The binder covers a mostly helical surface of the target, an immunity protein from Enterobacterales, where charged and polar side chains lie among aromatic and aliphatic ones. The binder is a nanobody (VHH), and residues are numbered sequentially along each chain, without an antibody numbering scheme.

Target sequence, possibly one domain of the protein: MIDLDRLAKEENISDVIAFLVRGEGGFGYPQMDRFFSRHNFSVIGNGEFIRVFEQLRQNGIVVWGDKMLVKKGPNWKEPKFVTEKKYGIE

Starting nanobody: QVQLVETGGGLVQAGGSLRLSCVASGGTSGIYTMGWFRQAPGKERDFVAGIKWDDGSTYYQDSVKGRFTISRDNAKNTVYLQMNSLKPEDTAVYYCKALFFYGGSPFNYRLVWGRGTLVTVSS

The two are predicted to dock like this:
Amino acid sequence: MIDLDRLAKEENISDVIAFLVRGEGGFGYPQMDRFFSRHNFSVIGNGEFIRVFEQLRQNGIVVWGDKMLVKKGPNWKEPKFVTEKKYGIE
Amino acid sequence: QVQLVETGGGLVQAGGSLRLSCVASGGTSGIYTMGWFRQAPGKERDFVAGIKWDDGSTYYQDSVKGRFTISRDNAKNTVYLQMNSLKPEDTAVYYCKALFFYGGSPFNYRLVWGRGTLVTVSS
Repeated sequence: MIDLDRLAKEENISDVIAFLVRGEGGFGYPQMDRFFSRHNFSVIGNGEFIRVFEQLRQNGIVVWGDKMLVKKGPNWKEPKFVTEKKYGIE
Repeated sequence: QVQLVETGGGLVQAGGSLRLSCVASGGTSGIYTMGWFRQAPGKERDFVAGIKWDDGSTYYQDSVKGRFTISRDNAKNTVYLQMNSLKPEDTAVYYCKALFFYGGSPFNYRLVWGRGTLVTVSS
């Protein structure tokens, strides 16, 4: 089991977003908002999530899919906490 | 233009209670979240409690869970923070914050901070 509270609070928001979209189907933007609301609401409330998300989109890390789906972009990379096996994620 | 006005700060003994209020005025349609942050002397501004406007879901920093309660009055565009069992560590300027969305886009947003209200908890 991944400790989602720890991941959401300790890791760079940009890396967490990259992690959420790593699956082939991507990740819905409303679900991403709910994930951060549940596990680290301060970044929703202070506007940091919105700013970081737009920056990632502008930099090609994520792209829009259909109907607010978020997918890996051409510049997407595995987040560092994954490559370092910090949480045992494959 | 949107303004947030906090009231209810003051001096209180440890173990006491205070109730903060924050009224949003001006063009207030589109509130997405409202909440409270605080800044102690020499520290960064830190999250305390928040509420999502659509469904009323509430969120708390761990150190205030069970002691603080955030609530809202949609008709008055007001958020409240009931602070019970206050400790000297709760001493800070408390800021109200609102996040607004305009239209259907999450990128058409506005962040508004209040001026803050001082809470001092003496031992």

All structures and binding changes here are computed predictions, not laboratory observations. Each candidate carries one or more replacements in the nanobody and is compared with the reference, the best design up to that point.

## Candidate 1

True or false: K52F, in CDR2, would boost the nanobody's affinity for the target.

Prediction: False; affinity is expected to fall.

The binder's Lys52 forms a salt bridge with target Asp33, hydrogen-bonds to Ser37 and rests against Phe41. Phenylalanine can supply neither polar interaction, which probably explains the loss, although the variant has no reliable pose to inspect.

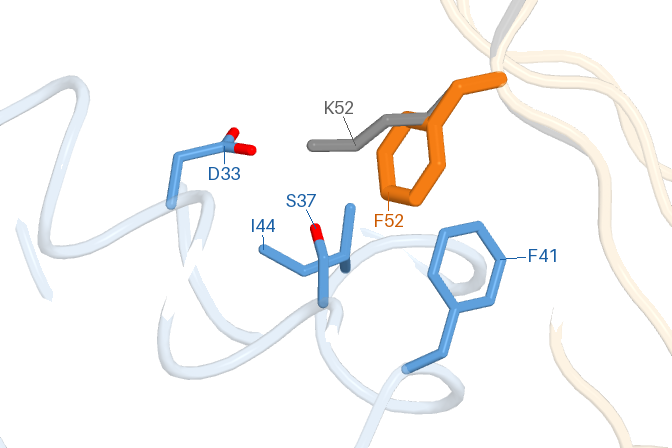
K52F overlaid on the reference pose near target Asp33, Ser37 and Phe41, with the old side chain gray, the new one orange and target residues blue. The close-ups each come from a single predicted structure, whose polar contacts are dashed; the text goes by what most predictions agree on, which may be fewer bonds.

## Candidate 2

Do Y32H in CDR1 and F107L and L111F in CDR3 together improve or worsen binding?

Prediction: They worsen it.

In the reference, binder Tyr32 hydrogen-bonds to target Asp33, binder Phe107 lies against target Phe53, Glu54 and Trp64, and binder Leu111 meets target Asn46 and Gly47. The variant cannot be placed with confidence, and no single replacement can be blamed.

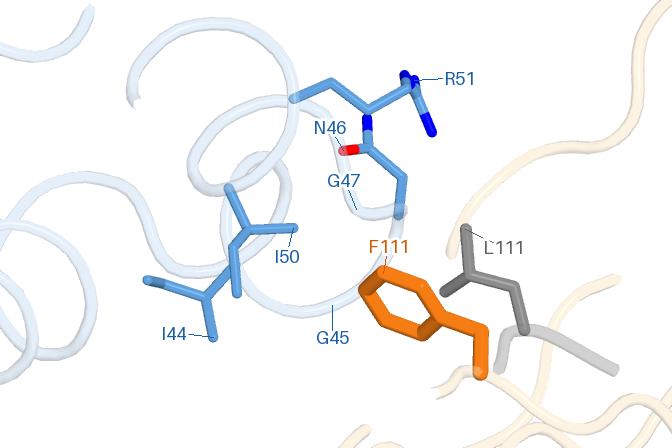
L111F beside target Gly45, Asn46 and Gly47.

## Candidate 3

How does the K52N variant fare against the reference?

Prediction: It fares worse.

Asparagine can form hydrogen bonds, but it is neutral and shorter than lysine, so the salt bridge to target Asp33 is impossible. The pose is again uncertain. Polarity alone seems insufficient here, suggesting a need for reach and positive charge.

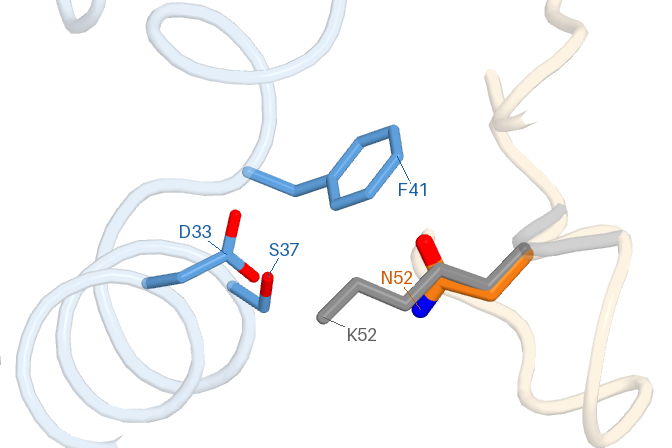
K52N overlaid on the reference pose near target Asp33, Ser37 and Phe41.

## Candidate 4

After K97S, at the base of CDR3, how well does the nanobody bind?

Prediction: Probably far better than before.

The binder's Lys97 presses against target Gly45 and Asn46 and hydrogen-bonds to their backbone, whereas serine only grazes Gly45. Lost contacts do not explain a gain, but a long, charged side chain may cost more to bury here than its bonds repay. K97S is carried forward in the new reference.

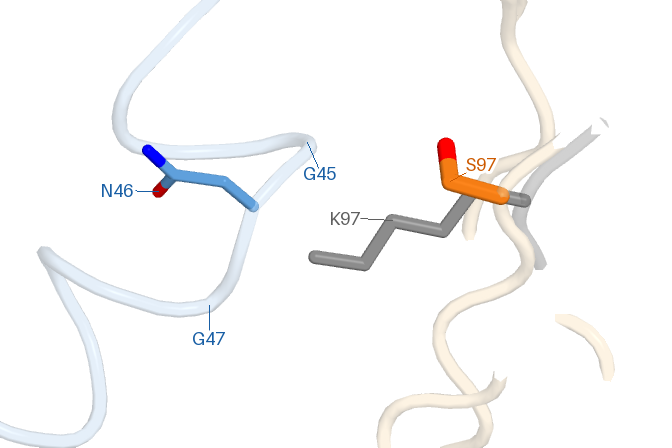
K97S beside target Gly45, Asn46 and Gly47.

## Candidate 5

True or false: F107S, R110E and L111G, all in CDR3, would together raise affinity.

Prediction: False; computed affinity drops sharply.

The binder's Phe107 now spans target Ile50, Phe53, Glu54, Arg57 and Trp64, and binder Leu111 touches target Asn46. Binder Arg110 has no lasting contact. The replacements remove nonpolar bulk and reverse a charge, and any of them could contribute. No dependable pose emerges.

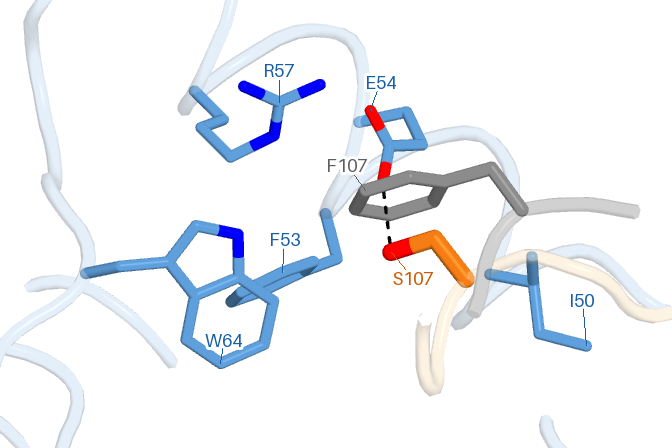
F107S among target Ile50, Phe53, Glu54, Arg57 and Trp64.

## Candidate 6

Can you tell whether Y109L, in CDR3, helps or hurts binding?

Prediction: It hurts.

Both tyrosine and leucine sit against target Ile50, and binder Tyr32 even gains contact with target Ile44. The contacts therefore do not explain the decline. Perhaps the broad ring supports the CDR3 loop better than leucine does.

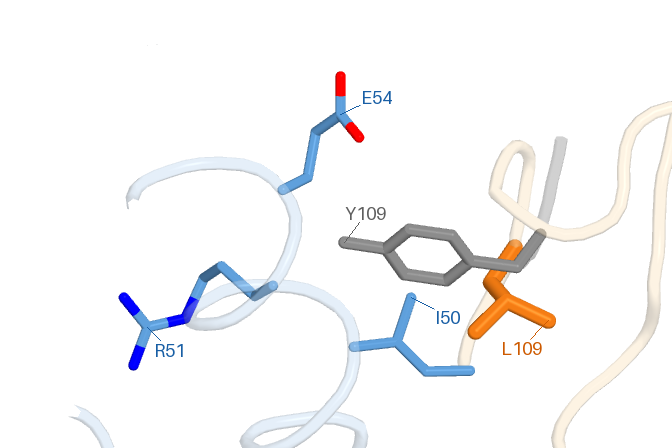
Y109L near target Ile50, Arg51 and Glu54.

## Candidate 7

How does S97R compare with the reference?

Prediction: It does less well.

Where serine just brushes target Gly45, arginine leans on it and hydrogen-bonds to its backbone. Elsewhere, binder Lys52 loses its hydrogen bond to target Ser37. Lysine and arginine both trail serine at position 97, which suggests that a long, positive side chain fits poorly despite its extra contacts. Ser97 stays.

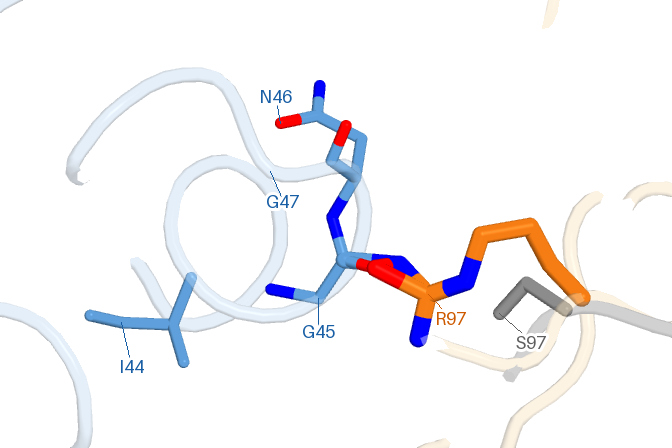
S97R beside target Ile44, Gly45, Asn46 and Gly47.

## Candidate 8

With Y32T in CDR1, how well does the nanobody bind?

Prediction: Probably much less well than before.

The binder's Tyr32 donates a hydrogen bond to target Asp33. Threonine also has a hydroxyl, but holds it close to the backbone, probably too far from the carboxylate. That remains an inference, since the variant's placement is unresolved.

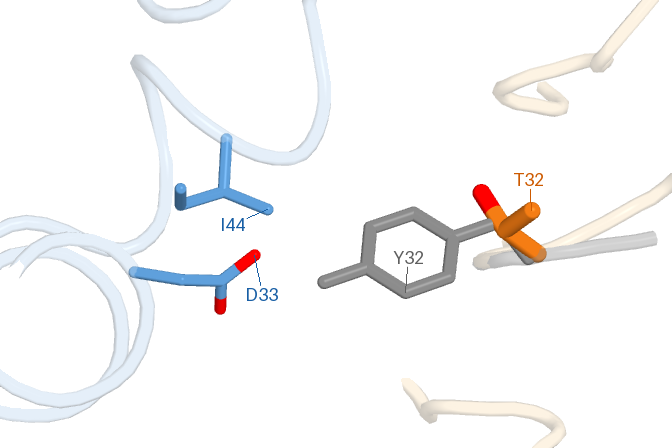
Y32T overlaid on the reference pose near target Asp33 and Ile44.

## Candidate 9

True or false: F107V would strengthen binding.

Prediction: False; affinity is expected to stay about level.

Valine keeps contact with target Ile50 and Glu54 but gives up Phe53, Arg57 and Trp64, while binder Tyr109 picks up target Arg51. A smaller nonpolar side chain apparently serves here, perhaps helped by that neighbouring contact. With no clear gain, the reference keeps Phe107.

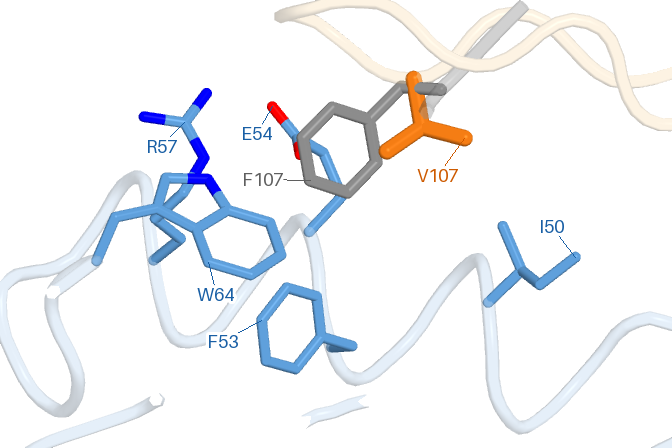
F107V among target Ile50, Phe53, Glu54, Arg57 and Trp64.

## Candidate 10

Is binding improved or worsened by Y32N, K52L and L99A, one in each CDR?

Prediction: It is greatly worsened.

The binder's Tyr32 and Lys52 both engage target Asp33, while binder Leu99 lightly touches target Ile44, Gly45 and Ile50. Shortening the donor and removing the charge plausibly leaves Asp33 without partners. With no trustworthy pose and simultaneous replacements, the individual effects remain unknown.

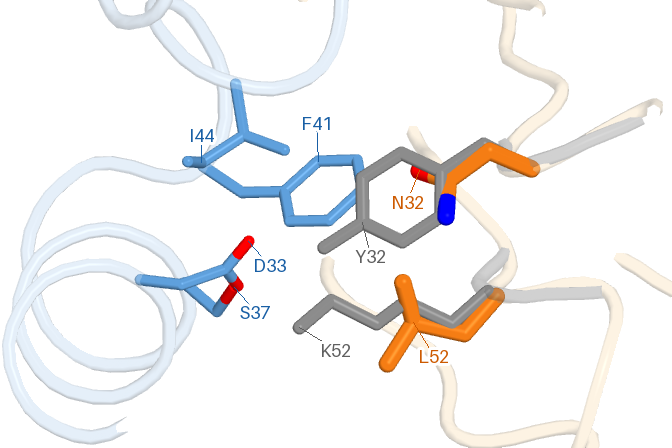
K52L and Y32N overlaid on the reference pose near target Asp33, Ser37, Phe41 and Ile44.

## Candidate 11

How does a variant with Y59M in CDR2, plus S97H and Y109Q in CDR3, fare?

Prediction: It fares far worse than the reference.

The binder's Tyr59 covers target Ser37 and Phe41, binder Ser97 skims target Gly45, and binder Tyr109 rests on target Ile50. The variant trades the tyrosine rings for flexible chains and adds bulk at position 97. Either could matter, but its binding geometry is too uncertain to say.

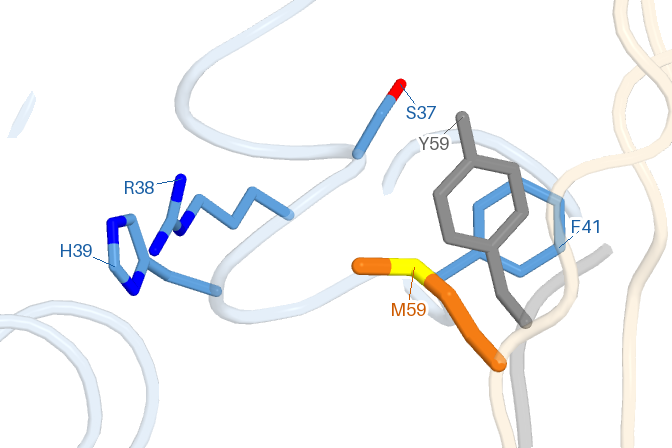
Y59M near target Ser37, Arg38 and Phe41.

## Candidate 12

After F100L, F107S and L111Y, all in CDR3, how strong is binding?

Prediction: Probably much weaker than before.

The binder's Phe100 makes no consistent target contact, binder Leu111 meets target Asn46, and binder Phe107 covers the patch around target Ile50 and Trp64. No convincing pose is found. Candidate 5 also contains Ser107, so a small polar residue is suspect there, though it is never tested alone.

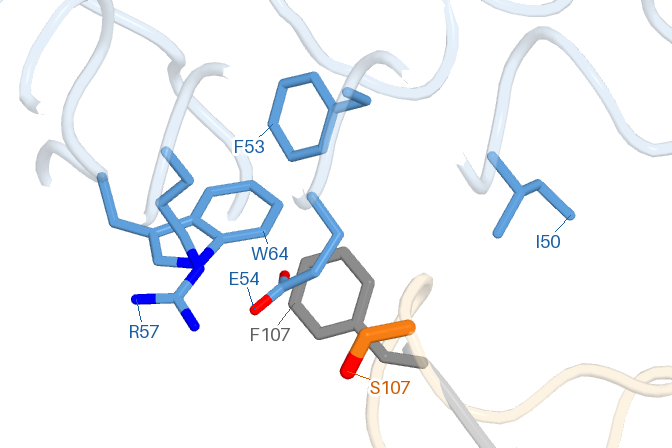
F107S near target Ile50, Phe53, Glu54, Arg57 and Trp64.

## Candidate 13

True or false: Y59H, in CDR2, would boost affinity.

Prediction: True; modelled affinity goes up.

Histidine preserves tyrosine's contact with target Ser37 and Phe41 and adds a hydrogen bond to the Ser37 backbone. Its compact ring plausibly combines packing with a well-placed donor. Elsewhere, binder Tyr32 gains target Ile44 and Ile50, and binder Tyr109 gains target Arg51, although binder Lys52 loses its bond to target Ser37. Y59H joins K97S in the reference.

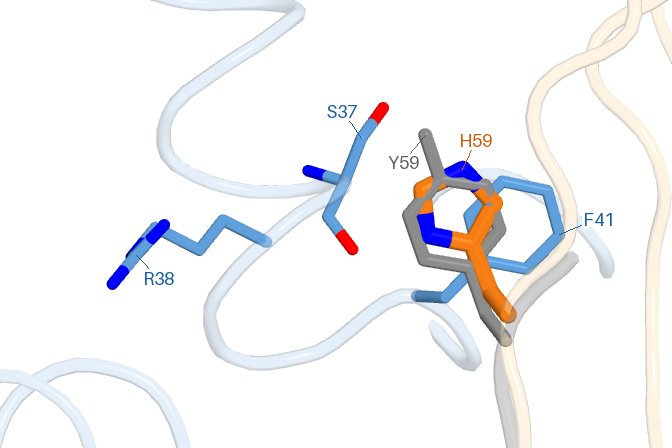
Y59H beside target Ser37, Arg38 and Phe41.

## Candidate 14

Do K52R, F107Y and L111F together help or hurt binding?

Prediction: They hurt it considerably.

The binder's Arg52 keeps the salt bridge to target Asp33 and regains the hydrogen bond to Ser37. Binder Phe111 extends from target Asn46 onto Gly45 and Gly47. Binder Tyr107, however, hydrogen-bonds to target Trp64 and abandons Tyr29, Ile50, Phe53 and Glu54. That retreat is a plausible cause, but other contacts shift too, and this combination cannot isolate it.

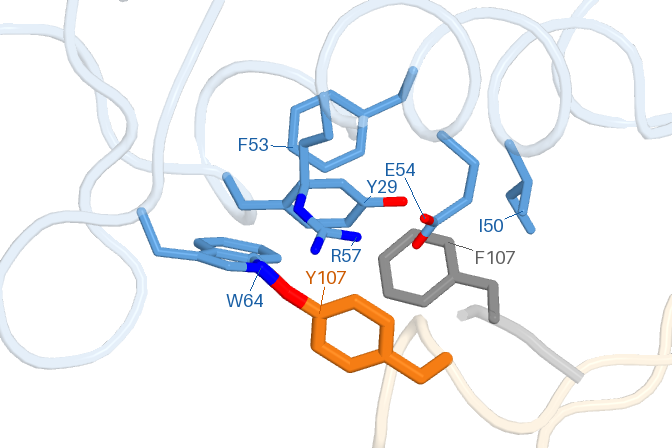
F107Y among target Tyr29, Ile50, Phe53, Glu54 and Trp64.

## Candidate 15

How does the combination of Y32H, K52R and, in CDR3, S105T compare with the reference?

Prediction: It fares better.

The binder's His32 keeps the hydrogen bond to target Asp33 but sheds tyrosine's packing on Ile44 and Ile50. Binder Arg52 holds the Asp33 salt bridge, bonds to target Ser37, and shifts from Phe41 to lie against Arg34. That brings like charges together, perhaps offset by a new salt bridge from binder Asp54 to target Arg34.

The binder's Thr105 gives up serine's hydrogen bond to target Arg57, only grazing it and Trp64, while the backbone of binder Phe107 gains a bond to target Glu54. A richer polar network may explain the gain, but the credit belongs to the set, and all three replacements enter the reference.

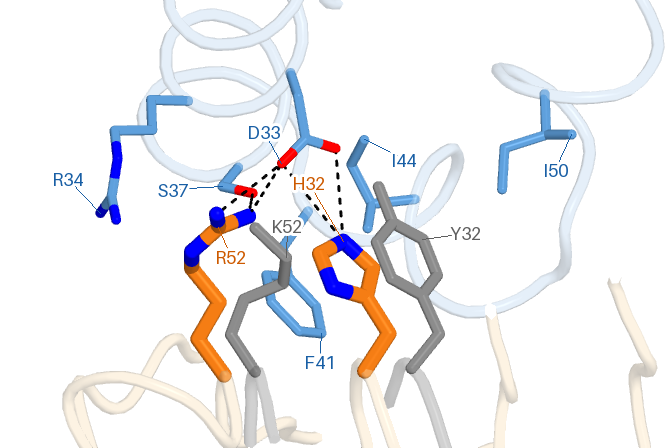
K52R and Y32H near target Asp33, Arg34, Ser37 and Phe41.

## Candidate 16

With T33I in CDR1, plus F100L and F107Y, how well does the nanobody bind?

Prediction: Probably less well than before.

The binder's Ile33 keeps threonine's contact with target Phe41 and adds Ile44, and position 100 still has no stable target contact. Binder Tyr107 retains only target Trp64, losing the wider packing and the backbone bond to Glu54. New contacts from binder Phe101 and Pro106 to target Tyr29 apparently do not compensate, though the blame cannot be apportioned.

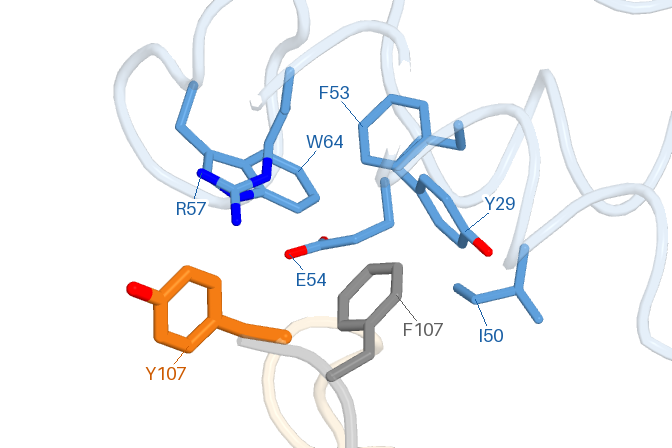
F107Y near target Tyr29, Ile50, Phe53, Glu54 and Trp64.

## Candidate 17

True or false: F107Y on its own would raise affinity.

Prediction: False; affinity is expected to decline.

Tyrosine touches and hydrogen-bonds to target Trp64, but loses Tyr29, Ile50, Phe53 and Glu54, including the backbone bond. Binder Pro106 gains target Tyr29 and Met68. Since the smaller valine is tolerated in an earlier reference, the likely problem is the hydroxyl, which may steer the ring away from the patch around target Ile50. Phe107 stays.

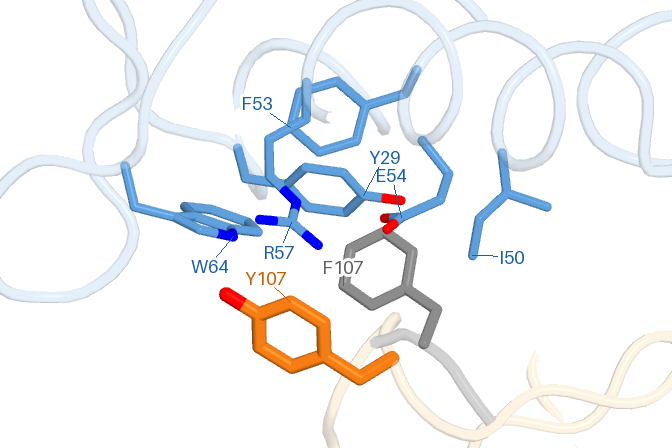
F107Y with target Tyr29, Ile50, Phe53, Glu54, Arg57 and Trp64.

## What this target asks of a binder

The best design is candidate 15, carrying Y32H, K52R, Y59H, K97S and S105T. It is predicted to bind far better than the starting nanobody, with a confidently modelled interface.

Final sequence: QVQLVETGGGLVQAGGSLRLSCVASGGTSGIHTMGWFRQAPGKERDFVAGIRWDDGSTHYQDSVKGRFTISRDNAKNTVYLQMNSLKPEDTAVYYCSALFFYGGTPFNYRLVWGRGTLVTVSS

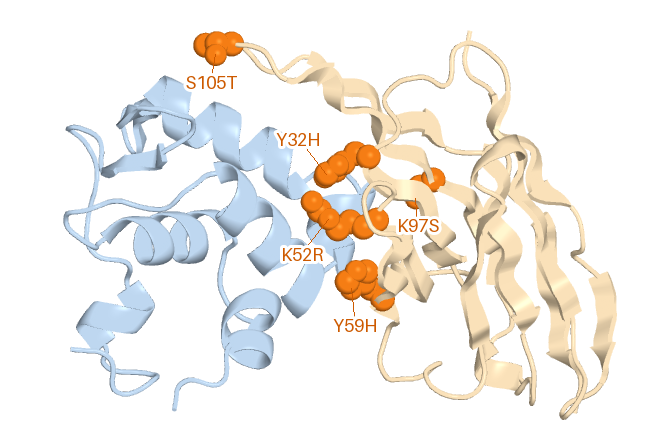
The final complex, with the target pale blue, the binder pale orange and side chains that differ from the start as orange spheres.

Around target Asp33, the predictions favor a long, positive side chain at binder position 52 and a ring with a hydrogen-bond donor at 32. In the final model, binder Asp54 and Asp55 pair with the neighbouring target Arg34. Histidine is favored at binder position 59, where it bonds to the target's Ser37 backbone and joins binder Thr33 and framework Phe47 against target Phe41.

Beside target Gly45, the predictions favor a small serine at binder position 97, while binder Phe37, Leu111 and Trp113 cover target Asn46. Around target Ile50, they favor a nonpolar side chain at binder position 107, either phenylalanine or valine, and tyrosine over leucine at 109.

The predictions argue against neutral residues at binder position 52, threonine at 32, lysine or arginine at 97, and tyrosine at 107, with serine at 107 also suspect. Against this surface, an added hydrogen bond is not by itself a sign of better predicted binding.